Mutating a minibinder against a STAS domain-containing protein

The target is a STAS domain-containing protein from a Planctomycetaceae bacterium.

Target sequence: MTDASTTLQVGRHDSTILVRIGGRVTAEFCPALKAFCSETGQVSCEELHVDLQECRYFDSTFLGTLLCLRGKFGEDNVVIVSPSEECMEGLKRMGAHVLFAIRDGSLPEEIEWTSLAENVTERDTFDFQHNVLEAHIELARVPGPMQKVYEPIARQAQKEFEQKFSWDTETVKIPRPK

Starting binder sequence: RDYGLTEEEYEYYSSKLTDILKEFDEQGIDDPNDLLFPLVFFFDFVSDDLFEFIKEFIEEWLENR

The two are predicted to dock like this:
Amino acid sequence: MTDASTTLQVGRHDSTILVRIGGRVTAEFCPALKAFCSETGQVSCEELHVDLQECRYFDSTFLGTLLCLRGKFGEDNVVIVSPSEECMEGLKRMGAHVLFAIRDGSLPEEIEWTSLAENVTERDTFDFQHNVLEAHIELARVPGPMQKVYEPIARQAQKEFEQKFSWDTETVKIPRPK
Amino acid sequence: RDYGLTEEEYEYYSSKLTDILKEFDEQGIDDPNDLLFPLVFFFDFVSDDLFEFIKEFIEEWLENR
């Protein structure tokens, strides 16, 4: 049940990408967030700090997206700042709270924030579905009691992605690397 | 019972839920509290209608397996 609209603001301070999220953040916002982190202006950044103080809910795709970004920036370079109680509970339930640096406090002041909340990616696009698949592959790799829950989910996501995007006519039916 | 879903959406979600629940059953995962939260997370949207659909689907699955 949603009870708040999403805010998703991005910015930069020195070599750190800053993200501030309010309300609920779900799969449709994740491709835009990843694209921002890969833009030329951010390509030299070394760290990603994600403020979840006003975030009340995230889905599995968002969490898996953070795990993908952890792989990109390095294990110690994705920092979760002041997660709300709801978000901390979600991290702990997945065993993911030990995979990120988590700190109190706030992001730097005087940031020129840009909103990505309008940059929703539609569900049936390649970018949406590819990110869902990558995110769930990462979730299935998290050691702990939820791993056996997310392995079947990741297999279903892979099956769905392959069915939707490997059925194109004229797409070279390339034997996938074994 | 329509949950705001089109017929295509209903069949899609029912089929996916059935496949995932069978695999959970094979692995011995059958506590409703362990099933509901991850499945809501996986479907990447939470609405009153879809949450209730998933919850009721799981309950009926557990009753009828």

Every structure and every effect on binding described here is a computer prediction, not a measurement.

What happens if we put F51Y into the starting binder's third helix? Computed binding goes up, and this variant becomes the working design. Neither the phenylalanine nor the tyrosine keeps a lasting hold on the target, so the contacts do not explain the gain. The added hydroxyl might suit the binder's own fold, but that is a guess.

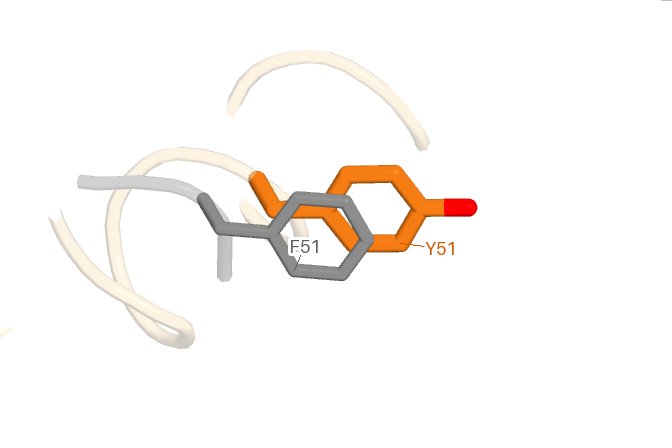
F51Y is shown with the old side chain in gray and the new one in orange, and no target residue, which would be blue, is near enough to draw. The close-ups each come from a single predicted structure, whose polar contacts are dashed; the text counts only contacts that most of the models share.

How about Q27W, in the loop after the binder's first helix? It is predicted to be harmless, with no clear benefit, so Q27 stays. The glutamine only grazes target K148, P152 and R155, whereas the tryptophan lies against target E151 and P152. Elsewhere, a salt bridge to target K159 passes from binder D19 to E23, binder Y12 loses its hydrogen bond to target E160, and binder I20 leaves target I153. Gains and losses may simply cancel.

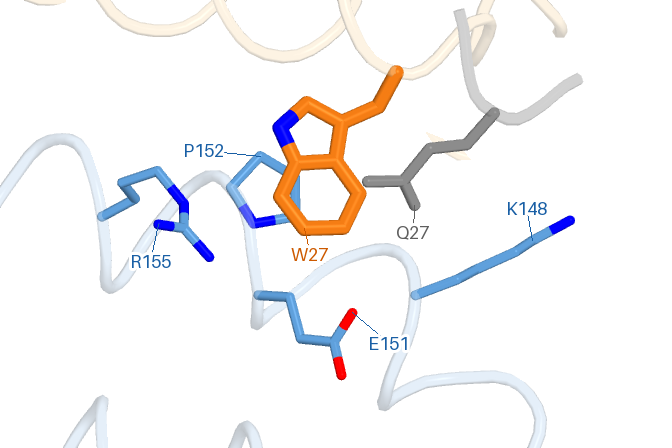
Q27W is shown with target K148, E151, P152 and R155.

What does E23K do in the first helix? This variant is expected to be a weaker binder, and we set it aside. Binder E23 rests on target P152 and forms a salt bridge with target R155. With lysine there, the binder cannot be placed reliably on the target. The likely reason is that a positive charge now faces the arginine, turning attraction into repulsion.

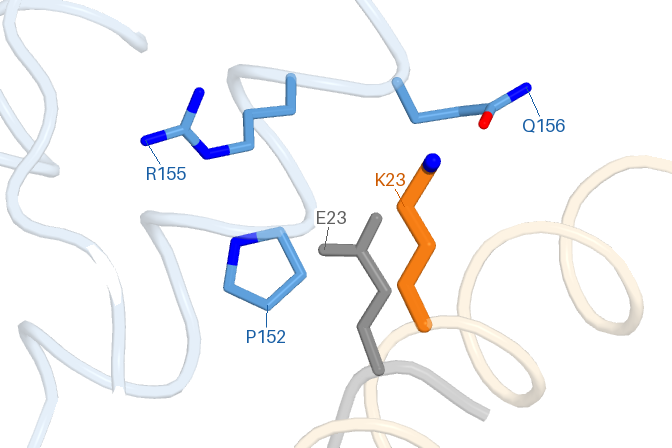
E23K is shown with target P152, R155 and Q156.

And F42I, in the binder's second helix? It underperforms in silico, so F42 remains. The phenylalanine sits against target H136 and I153, while the isoleucine variant has no dependable bound structure. Both side chains are hydrophobic, but isoleucine is shorter and branches next to the backbone, so it probably cannot cover the same surface as a flat ring.

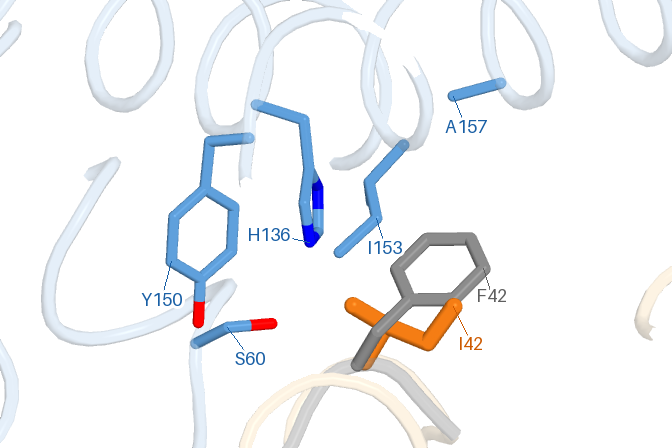
F42I is shown with target S60, H136, Y150, I153 and A157.

What would you expect from D44G, in the loop after the second helix? The mutation is predicted to be helpful, and it joins F51Y in the working design. The aspartate forms a salt bridge with target R24 and leans on target T26 and D59, but that puts its negative charge beside the negative charge of D59. Glycine merely brushes target Y57 and D59. Binder P38 also gains a hydrogen bond through its backbone to target Y150, while binder Y12 and L39 loosen their holds on target E160 and I153, respectively. Relief from repulsion or crowding seems to be worth more than the salt bridge.

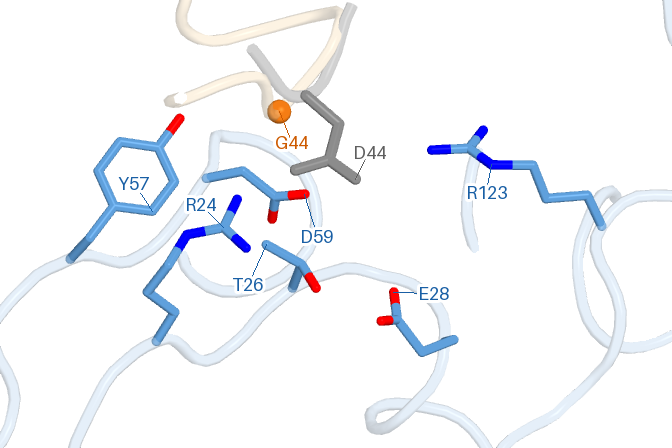
D44G is shown with target R24, T26, E28, Y57, D59 and R123.

How does F37M fare in the second helix? Computed binding goes down sharply, and we keep F37. Its ring lies against target R93 and M94, whereas methionine finds no lasting partner, and binder I20 also slips off target I153. An aromatic ring offers a broad, rigid face to arginine and methionine side chains, which a thin, flexible chain may be unable to replace.

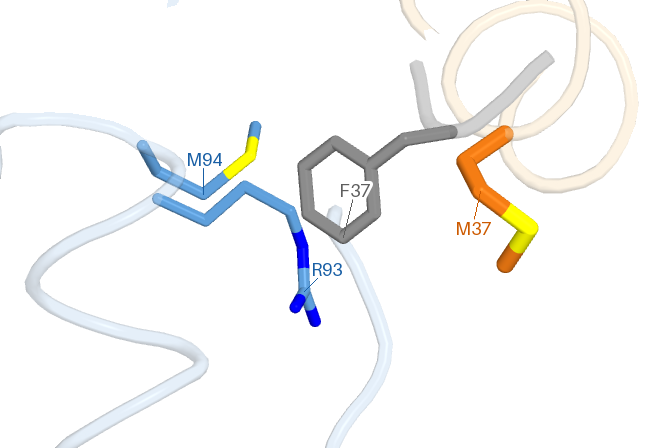
F37M is shown with target R93 and M94.

Suppose we make F24L/F37I, one mutation in each of the first two helices? The pair is expected to reduce affinity greatly, and neither is kept. Binder F24 covers target V149, P152 and I153, and leucine retains V149 and P152 but no longer reaches I153. Isoleucine at 37, like methionine before it, loses target R93 and M94. Losing the ring at 37 could account for much of the drop, so the cost of F24L alone is unknown.

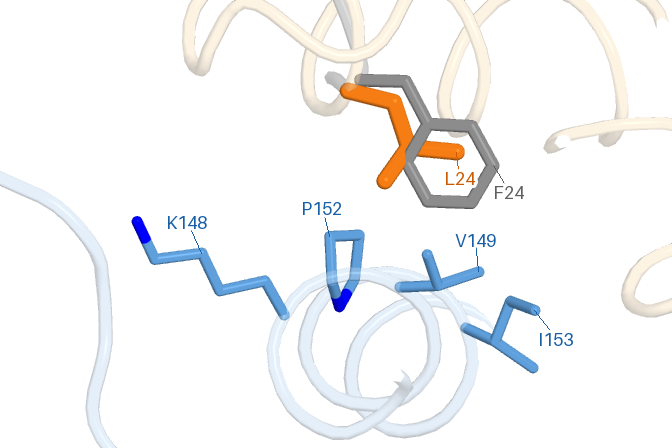
F24L is shown with target K148, V149, P152 and I153.

What about D19Y/F41L, again spanning the first and second helices? This variant is expected to be a much weaker binder and is dropped. Binder D19 only skims target Q156 and K159, while tyrosine settles against Q156. Binder F41 nestles among target F58, D59, S60, L63 and M94. Leucine keeps D59, S60 and M94, along with the backbone hydrogen bonding to S60, but exchanges F58 and L63 for Y57. Binder I29 also leaves target V149. A poorer fit in this arrangement is plausible, though we cannot divide the blame between the mutations.

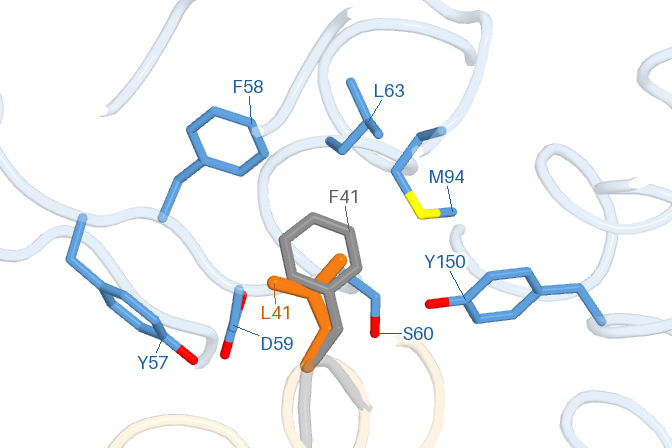
F41L is shown with target Y57, F58, D59, S60, L63, M94 and Y150.

Where does I20M/G44E take us? It is predicted to be very harmful, and the working design stands. Binder I20, in the first helix, normally rests on target I153 and Q156, and G44 lies lightly by target Y57 and D59. The variant has no trustworthy placement in which to inspect new contacts. Glutamate may restore the repulsion with D59, and methionine may fit less snugly than isoleucine, but neither is tested alone.

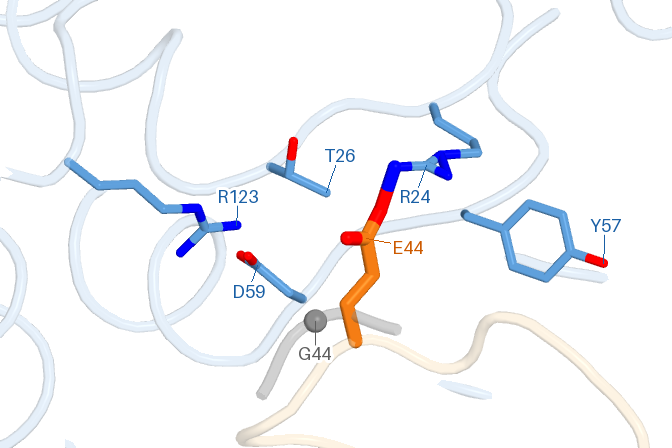
G44E is shown with target R24, T26, Y57, D59 and R123.

What if the second helix carries L39M/F42L? The variant underperforms badly in silico, so both original residues stay. Binder L39 has only a glancing contact with target I153, while F42 lies against H136 and I153 of the target. After the mutations, the prediction cannot settle on how the proteins meet. Together with F42I, this suggests that position 42 needs its ring, although L39M may contribute.

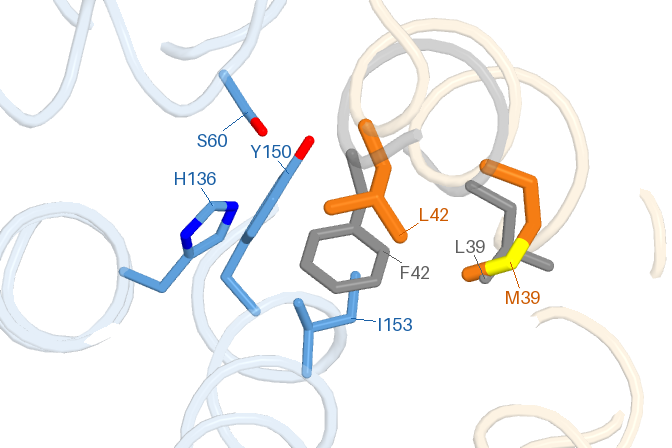
F42L and L39M are shown with target S60, H136, Y150 and I153.

What is your prediction for E23I/F37D? Computed binding falls a long way, and we discard the pair. Isoleucine at 23 still rests on target P152 but cannot make the glutamate's salt bridges, here with target R155 and R176. Aspartate at 37 gains a salt bridge with target R93 but gives up the ring's packing on R93 and M94. Binder I20 and I29 also lose target I153 and V149, respectively. Either mutation could be costly, and the new charge pair evidently does not make up for the losses.

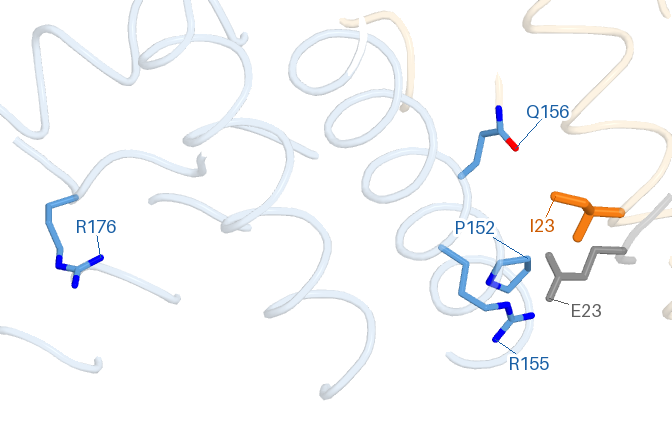
E23I is shown with target P152, R155, Q156 and R176.

How does G44H compare with the working design? It is expected to reduce affinity, so glycine stays. Histidine presses against target Y57, which glycine only brushes, and binder Y12 regains its hydrogen bond to target E160. These added contacts do not explain the decline. Since glycine fares better than both aspartate and histidine, charge is probably not the whole story, and this loop may need its small size or backbone freedom.

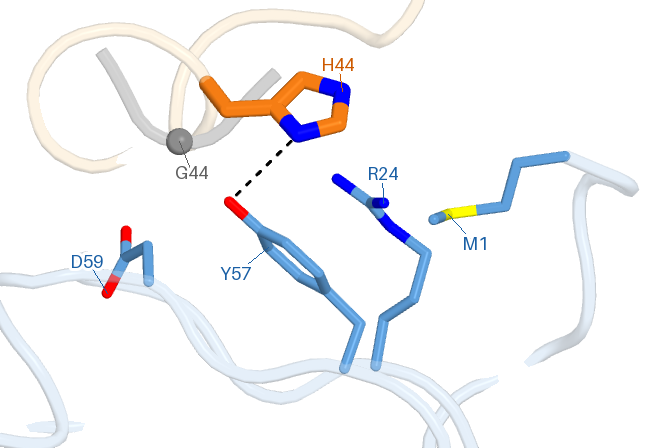
G44H is shown with target M1, R24, Y57 and D59.

And if we make P38R in the second helix? This is predicted to be very harmful and is not carried forward. Binder P38 tucks against target M146, V149 and Y150, and its backbone hydrogen-bonds to Y150. With arginine, the position of the binder becomes uncertain. A long, charged side chain is probably a poor match for a hydrophobic nook that suits the compact proline ring.

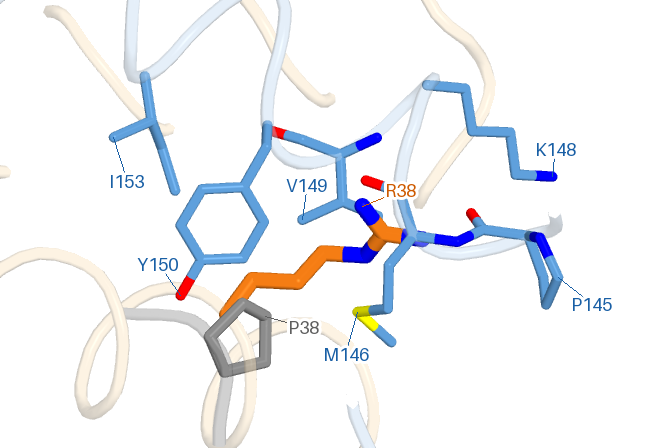
P38R is shown with the variant laid onto the earlier design's pose, beside target P145, M146, K148, V149, Y150 and I153.

What comes of F41G/D48M, in the second and third helices? The variant outperforms the working design in silico and takes its place. The binder shifts on the target. Position 41 gives up the ring's packing and the hydrogen bonds to target S60, and the glycine backbone bonds to target T61 instead. Binder F37 moves from target R93 and M94 to F58 and D59, which F41 used to touch. Binder D34 gains target M146, while binder P38 loses its hydrogen bond to target Y150. At 48, aspartate has no regular partner, but methionine reaches target M1.

Removing the side chain at 41 may permit a seating that leucine, still fairly bulky, does not. Because the mutations arrive together, however, neither can claim the credit alone.

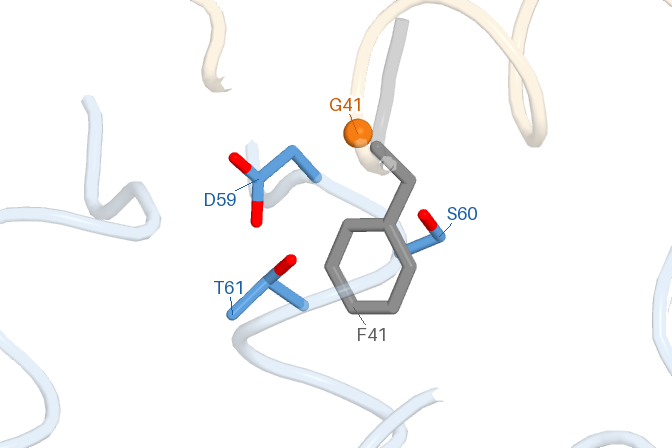
F41G is shown with the old binder laid onto the new pose, beside target D59, S60 and T61.

What does D19I/Q27E do to this working design? It is expected to enhance affinity, and both mutations are carried forward. Isoleucine at 19 only skims target Q156, just as aspartate does. At 27, glutamine lies against target P177, while glutamate sits loosely near target K148, and binder I29 loses target K148 and V149. The contacts offer no clear explanation. Glutamate may benefit from the nearby lysine's charge, and isoleucine favors a helix more than aspartate does, but the effects cannot be separated.

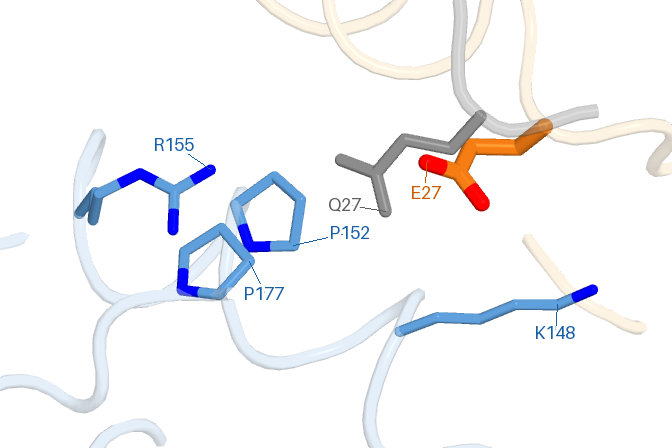
Q27E is shown with target K148, P152, R155 and P177.

This variant, D19I/Q27E/F41G/D44G/D48M/F51Y relative to the start, is the best overall. It is predicted to bind far better than the starting design, and its interface is modelled with confidence.

Final binder sequence: RDYGLTEEEYEYYSSKLTIILKEFDEEGIDDPNDLLFPLVGFFGFVSMDLYEFIKEFIEEWLENR

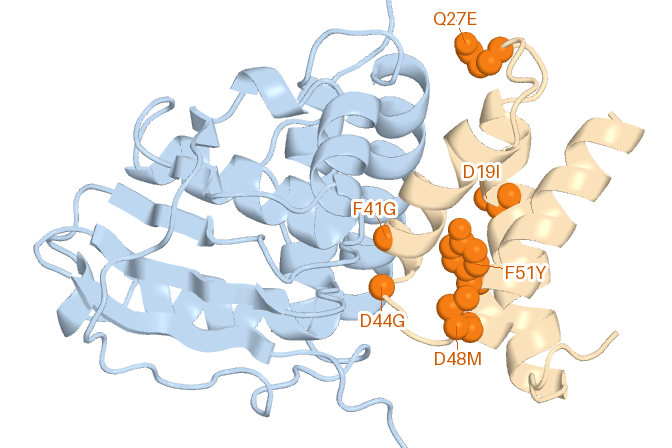
The final complex is shown with the target in pale blue, the binder in pale orange and the side chains that differ from the start as orange spheres.

So what does this target want from a binder? The predictions favor hydrophobic cover for the target helix running from V149 to A157. Binder I20 lies on target I153 and Q156, F24 on V149, P152 and I153, P38 on V149 and Y150, L39 on I153, and F42 on I153, Q156 and A157. Complementary charges flank this patch, with binder E23 pairing with target R155 and binder K16 with target E160. Nearby, binder F37 lies across target F58, D59 and S60, while the backbones of binder P38, G41 and F43 hydrogen-bond to target S60, T61 and R123, respectively.

The predictions favor aromatic rings at binder positions 37 and 42, compact proline at 38, an acid at 23 and glycine at 44, although these preferences were tested before the binder shifted. Glycine at 41 is supported only in company with M48, and the evidence for keeping I20, F24 and L39 also comes from paired mutations. The changes to avoid, by these predictions, are a positive charge facing target R155, an acid or a bulky side chain at binder position 44, a long charged residue at 38, and non-aromatic replacements at 37 or 42.